Student: How does an antibody cover a site where oily side chains and an exposed tyrosine sit among charged groups and histidines? The target is a putative anti-sigma regulatory factor, a serine/threonine protein kinase from Roseiflexus.

Target sequence: MHTFMPDTQHIHVASGYDVVLVRQHVRQMARESGFTLPLQARMTAVVSEIARMALDHHWNADFTFRRITHRGYNEIEVLCRSDCMRRDQESVAGLLHDVQALIGDGTLVVNQHIGQLTIRFHA

Starting Fv: VH: QVQLLQSGAELVRPGASVTLSCKASGYTFTDYHIHWVKQTPVRGLDWIGAFSPQLGVAASNQKVKGRAILTADKSSSTAYMELRSLTSEDSAVYYCTRTNPKDYDPVWGTGTTVTVSS VL: DVLMTQTPLSLPVSLGGQASISCRSSQSLLGRYRYLLLEWYLQKPGQSPKLLIYKVSNRASGVPDRFSGSGSGTDFTLKISRVETEDLGVYYCFQSGYDYPTFGGGTKLEIK

Backbone model:
């Protein structure tokens, strides 16, 4: 049985140092996945802003990280899950506006009714 | 029973390094971050840093500026803090603590006394 | 870094009396919409610190209701009614709402 998905890693974001840990982890994953320095910076900025938003708006969010190896490129997926986010449409709309320019070739998908943000970047 | 067993007292000279250990038992090591806290009679408690065994990354206080290296060995459920370039101001009791904001049930280690003496 | 200033440094109290400990932060802990991540710890003589209060006012498991926390913004208070000998030790406030958490300087509760 062959799989393209590595083991997942996760963190609950409820304190300021959790945001720092998220930032450090994303930066390291991007570097290890062969992202260019500008892409490393953009991805780190987007994911850090989401983690900060999650803390600031009391989302009590869980972040899950995956590295996905495709034929010819690497992808990093970050999921942010929060039951509180389901009812915080204004904050989600503000977040989308704030990170829009940083997304570039990546994707940010909102599944509001299950309280999930999915962020993907690829090299 | 959740326990954090810390290594024994250290007597070291200025300029040397020391490595403190914190062995965890009674829970799934990767489910919790390990924090290190310094205590002196004058300043009380000072947060040093945190390490996430799940993510393999650390965050640390600017006061220690890379002199504190936080690591862990998942196979032995042991967290480590290496302090480099010791001065007398590093003489303190150092605690490790396991925290998880979901359950608000932190567990503290027994503490390790470090004495830096010329 | 967020400086946490506790007063008083030493608080003598009679058994059965009331104690009040103040903690002031150099920056608002309200932040935009975040929880007030302010905790209180007690370190009894010869012991490791123990969590008493989290999120300003929530008592940790097993903490008697004679302990109460309050405050917002920059000003926080821990109150202890009917002080018992088991309450003696050093009390610390702690914030974790910013990237680098910080403790207050401590307040020693002692018998008159």

Tutor: It has to bury the nonpolar surface while leaving polar groups with partners or water. All structures and binding changes here are computed, with no measurement to confirm them. Numbering is sequential along each chain; antibody residues carry VH or VL, and the rest are the target's.

Student: What does VH Q54E do? This CDR-H2 glutamine lies against Gln9 and His10, hydrogen bonding to both.

Tutor: It is predicted to improve binding, making this the best design so far. Glutamate keeps the main-chain bond to Gln9 and bonds to the backbone of His10, while VL Tyr100 gains contact with Val20. A carboxylate may be the better acceptor along this strand.

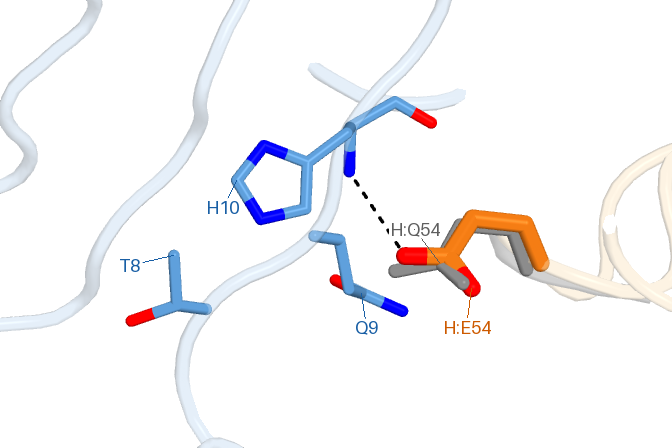
VH Q54E beside Thr8, Gln9 and His10, with the old side chain gray, the new one orange and target residues blue. In every panel, a dashed line is a polar contact in that particular model; the description keeps to bonds found in a majority of the models.

Student: And VH K102N, in CDR-H3? The lysine rests on His12 and forms a salt bridge with Asp62.

Tutor: The change is predicted to be harmless but no gain, so lysine stays. Asparagine makes no lasting contact, which suggests that the bridge contributes little.

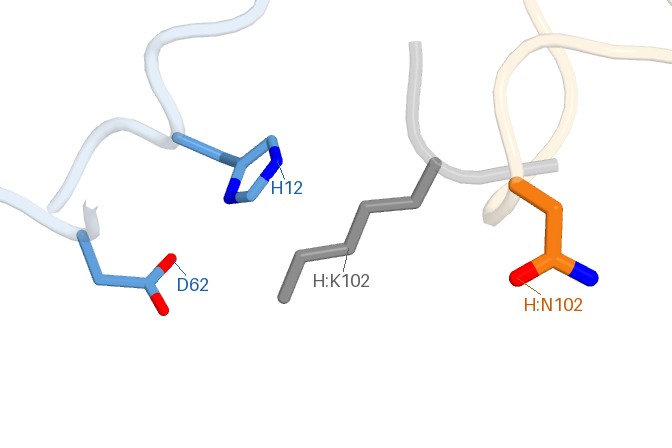
VH K102N near His12 and Asp62.

Student: What about VH L55T + VH K102T + VL R34Y? The leucine nestles against Ile11, His25 and Phe65, the lysine meets His12 and Asp62, and the arginine now has no stable partner.

Tutor: This mutant is predicted to be very damaging, and no reliable complex emerges. Since asparagine is tolerated at VH 102, I suspect the lost leucine, though nothing isolates it.

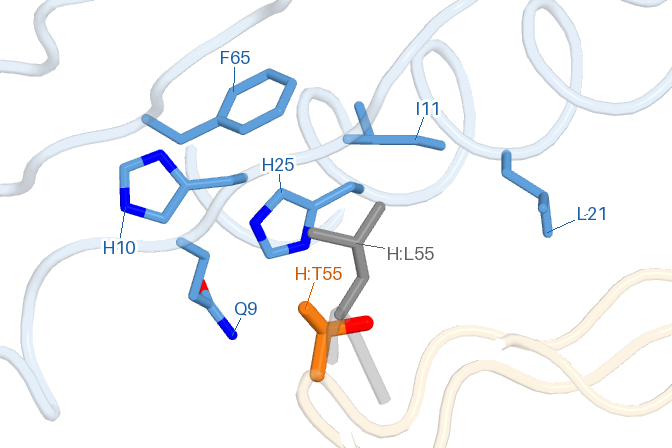
VH L55T laid onto the earlier pose, with Ile11, His25 and Phe65.

Student: VH His35, in CDR-H1, sits against Tyr17. How does VH H35D fare?

Tutor: It is predicted to impair binding. Aspartate hydrogen bonds to Tyr17 and neighbors close around that ring, but VL Tyr100 leaves Val20. Burying a charge may cost more than the bond repays.

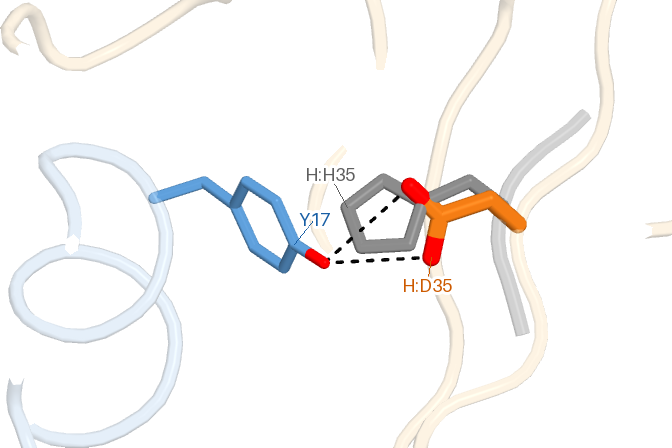
VH H35D beside Tyr17.

Student: And VL L37W? This CDR-L1 leucine only grazes Ala14, Ser15 and the target's Leu55.

Tutor: The prediction is that it is very harmful. Tryptophan reaches Leu55 and His58, and other contacts appear, so the contacts don't explain the loss. Its bulk might strain the loop.

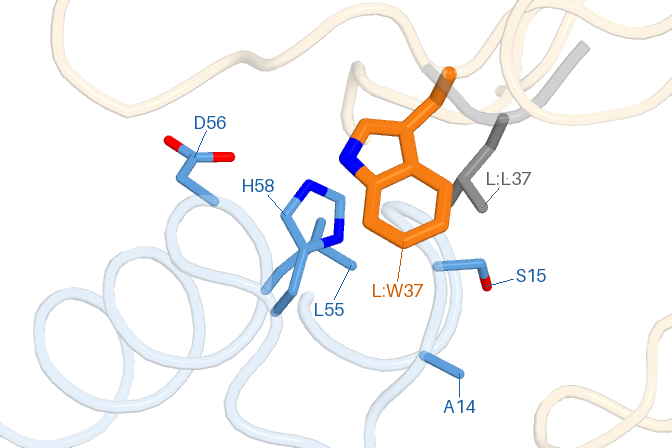
VL L37W with Ala14, Ser15, Leu55 and His58.

Student: Consider VH L55N + VH T99Y + VL Y33R + VL R34N. The leucine fills its patch, the threonine brushes Tyr17, and the arginine is unpartnered. The tyrosine lies on Asp56 and His57, bonding to Asp56 backbone to backbone.

Tutor: Together they are predicted to impair binding severely. The pose shifts: VH Asn55 meets Gln9 and His10, VH Tyr99 meets Tyr17, and neither new VL residue holds the target. VH Glu54 loses its hydrogen bonds too. Abandoning the nonpolar patch may contribute.

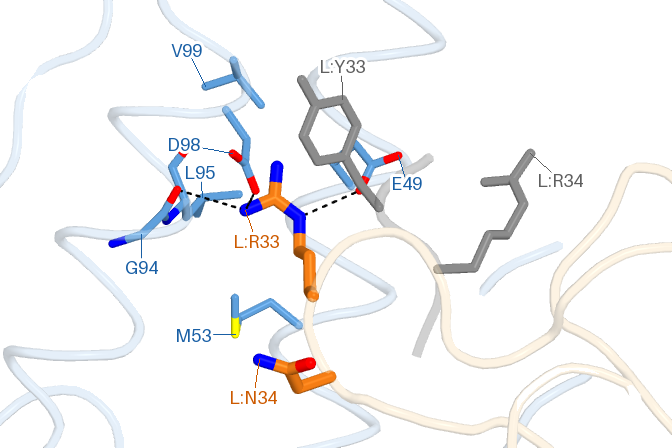
VL Y33R + VL R34N, with the old binder laid onto the new pose near Glu49, Met53, Leu95 and Asp98.

Student: What of VH H35K + VH L55F + VH P101V + VL Y33N? The originals touch Tyr17, the Ile11 patch, Ala14, and Asp56 with His57, respectively.

Tutor: That set is predicted to be highly damaging, with no dependable pose. Charge beside Tyr17 or crowding by phenylalanine could be responsible, but the changes cannot be separated.

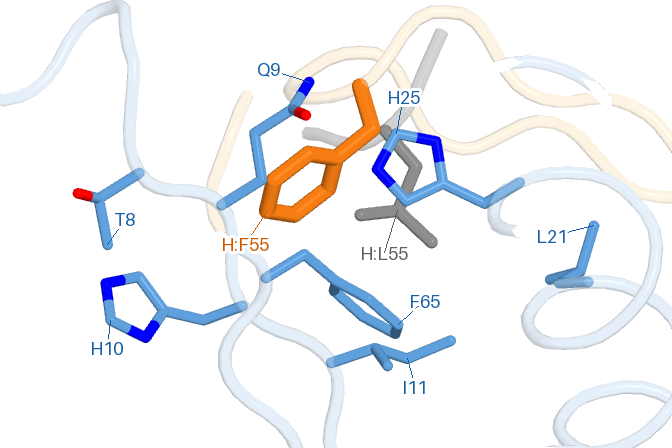
VH L55F laid onto the earlier pose, among Ile11, Leu21, His25 and Phe65.

Student: VL Asp99, in CDR-L3, touches Val20 and pairs with Arg23 and Arg52. What happens with VL D99M?

Tutor: It is predicted to be tolerated, without benefit, and is not kept. Methionine retains Val20 but loses both salt bridges. Exposed ion pairs often gain little over hydration, and new packing by VH Trp47 and VH Ala59 may compensate.

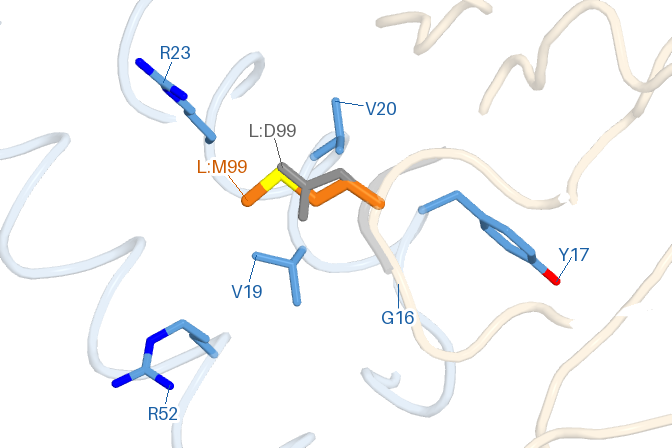
VL D99M with Val20, Arg23 and Arg52.

Student: And VH A59Y + VL Y33K + VL R34N + VL Y98L? The alanine touches Val20, VL Tyr33 holds Asp56 and His57, the arginine is free, and VL Tyr98 skims Gly16 and Tyr17.

Tutor: The mutant is predicted to be very harmful, and its placement is uncertain. Tyrosine may be too large for the alanine's spot against the helix, although any of the changes could contribute.

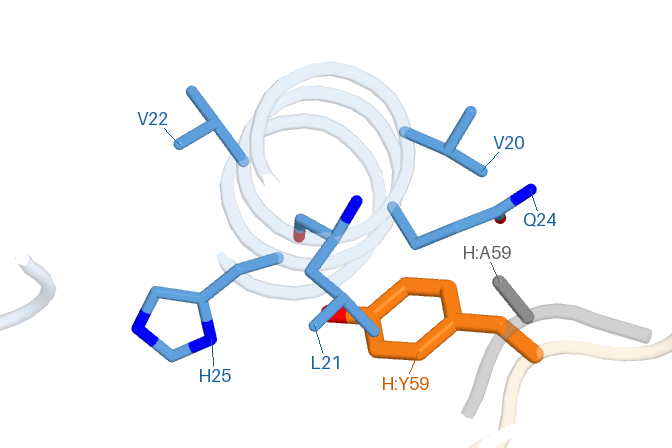
VH A59Y laid onto the earlier pose, near Val20, Leu21 and Gln24.

Student: What about VH Y104H + VL Y33K + VL D99E? VH Tyr104 has no regular contact, VL Tyr33 lies on Asp56 and His57, and the aspartate meets Val20 and both arginines.

Tutor: These are predicted to be advantageous, giving a new best design so far. The lysine touches His57 and pairs with Asp88, while the glutamate keeps Val20 and Arg23. VH His104 stays clear of the target, and VH His33 gains Tyr17. The new ion pair may help, but credit belongs to the set.

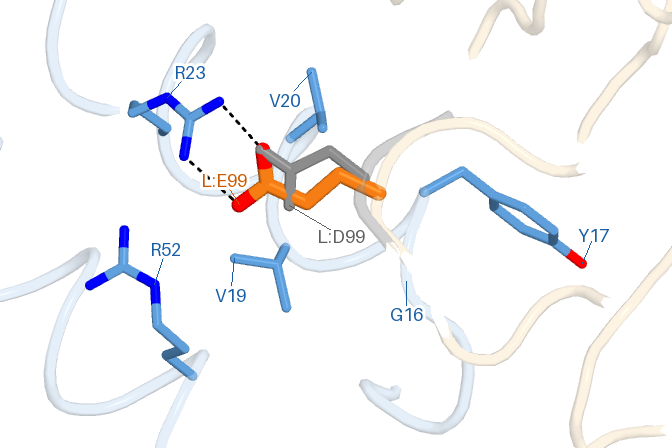
VL D99E with Val20, Arg23 and Arg52.

Student: How about VH V57F + VH A58V + VH T99K + VH P101K? The valine covers Leu21, Gln24 and His25, and the proline His12 and Ala14. The alanine just brushes Leu21 and Gln24, as the threonine does Tyr17.

Tutor: They are predicted to impair binding greatly, leaving no trustworthy pose. Added bulk against the helix and charge near Tyr17 are both plausible causes.

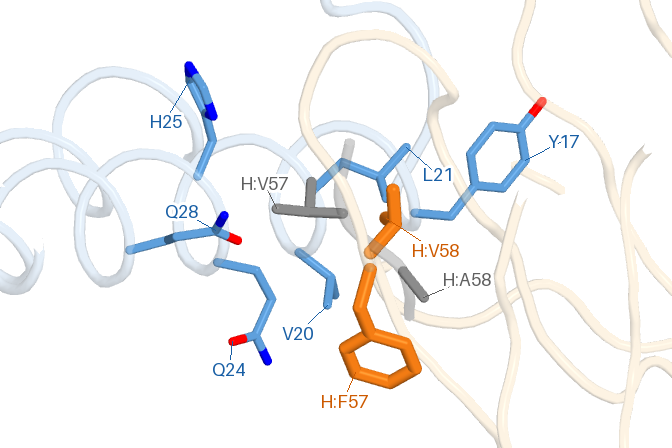
VH V57F + VH A58V laid onto the earlier pose, beside Leu21, Gln24 and His25.

Student: And VL R32Y + VL Y35T + VL E99D? The arginine touches His57 and bonds to Asp56 through their backbones, the tyrosine packs and bonds with His58, and the glutamate meets Val20 and Arg23.

Tutor: This mutant is predicted to be harmful. VL Tyr32 lies on Asp56 and His57, and aspartate regains Arg52, but threonine hardly reaches His58, and VH His33 leaves Tyr17. Lost packing may outweigh the restored bridge.

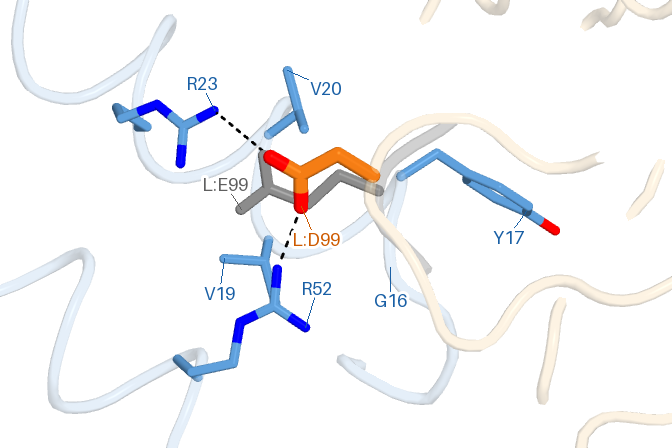
VL E99D with Val20, Arg23 and Arg52.

Student: What does VH A59V + VL Y35L + VL G97Y do? The alanine touches Val20, the tyrosine His58, and the glycine lightly meets Gly16 and the target's Leu55.

Tutor: It is predicted to be harmless, with no advantage, so it is set aside. Valine adds Leu21, leucine covers Leu55 and His58, and VL Tyr97 hydrogen bonds to Asp56. Losing the backbone bond to His58 and VH Val57's contact with Gln24 may offset those gains.

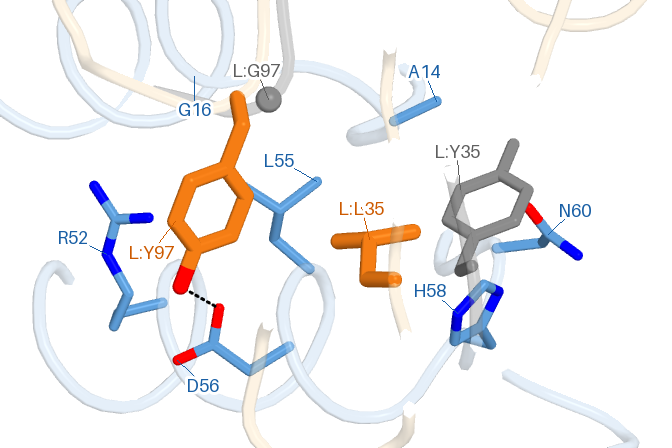
VL Y35L + VL G97Y near Leu55, Asp56 and His58.

Student: Consider VH H33F + VH E54Q + VL S96M. The histidine touches Ile11, Tyr17 and Leu21 and hydrogen bonds to Asp18. The glutamate holds Gln9 and His10, and the serine's backbone bonds to that of Gly16.

Tutor: The combination is predicted to be severely damaging, with no credible pose. It undoes a favorable change, phenylalanine cannot replace the bond to Asp18, and methionine may crowd Gly16. Their shares are unknown.

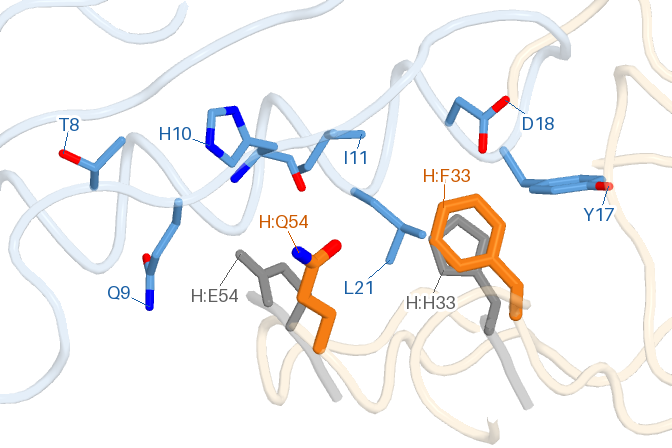
VH H33F + VH E54Q with Gln9, His10, Tyr17 and Asp18.

Student: And VH G56D + VH K102F + VL K33Y + VL Y98T? The glycine grazes Gln28, VH Lys102 meets His12 and Asp62, VL Lys33 meets His57 and Asp88, and the tyrosine skims Gly16 and Tyr17.

Tutor: This mutant is predicted to be helpful and is kept. Phenylalanine rests on His12, and the restored tyrosine spans Asp56, His57 and His58, while the aspartate and threonine remain marginal. VL Arg34 now touches Leu55 and pairs with Asp56, though VL Tyr35 stops packing against His58. Aromatic packing may repay the two lost lysine bridges, but no change is isolated.

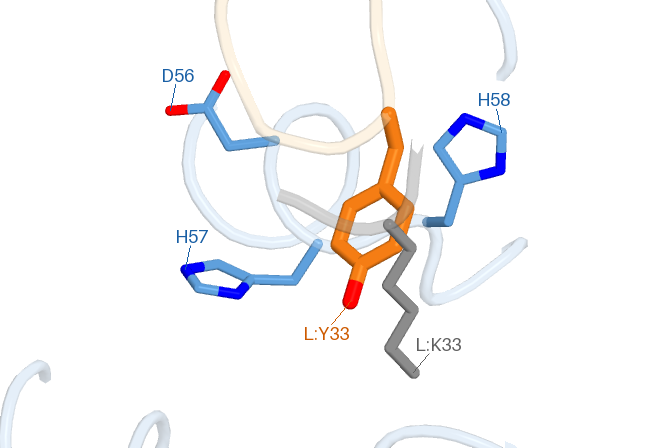
VL K33Y with Asp56, His57 and His58, the old binder laid onto the new pose.

Student: Which design is best overall?

Tutor: That one, which is predicted to bind far better than the start, with a confidently modelled interface. It carries VH Q54E + VH G56D + VH K102F + VH Y104H + VL Y98T + VL D99E.

Final Fv: VH: QVQLLQSGAELVRPGASVTLSCKASGYTFTDYHIHWVKQTPVRGLDWIGAFSPELDVAASNQKVKGRAILTADKSSSTAYMELRSLTSEDSAVYYCTRTNPFDHDPVWGTGTTVTVSS VL: DVLMTQTPLSLPVSLGGQASISCRSSQSLLGRYRYLLLEWYLQKPGQSPKLLIYKVSNRASGVPDRFSGSGSGTDFTLKISRVETEDLGVYYCFQSGTEYPTFGGGTKLEIK

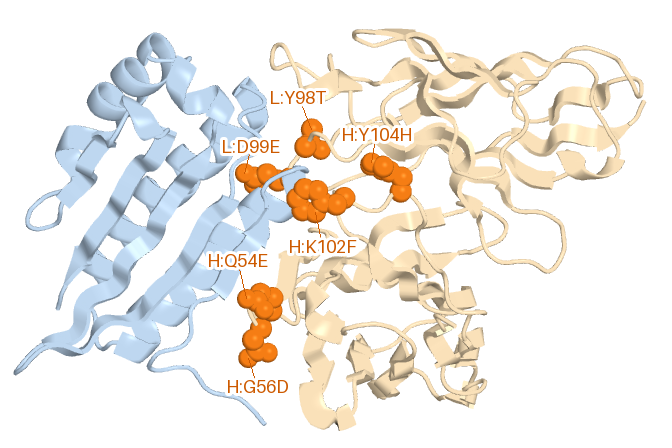
The final complex, with the target pale blue, the binder pale orange and side chains that differ from the start as orange spheres.

Student: So what does this target want?

Tutor: The predictions favor enclosing Tyr17 with uncharged side chains such as VH His33, VH His35 and VH Trp47, with VH His33 also bonding to Asp18. They favor modest aliphatic residues at VH 55, 57 and 59 over Ile11, Val20, Leu21 and His25, and glutamate at VH 54 beside Gln9 and His10. The best design also sets aromatic rings at VH 102 and VL 33 against the target's histidines, and bonds the VL Ser96 backbone to Gly16.

Salt bridges from VH 102 and VL 99 look dispensable. The predictions argue against aspartate at VH 35 and tryptophan at VL 37 and, less certainly because those changes come in groups, against replacing VH Leu55 or putting large rings at VH 57 and 59.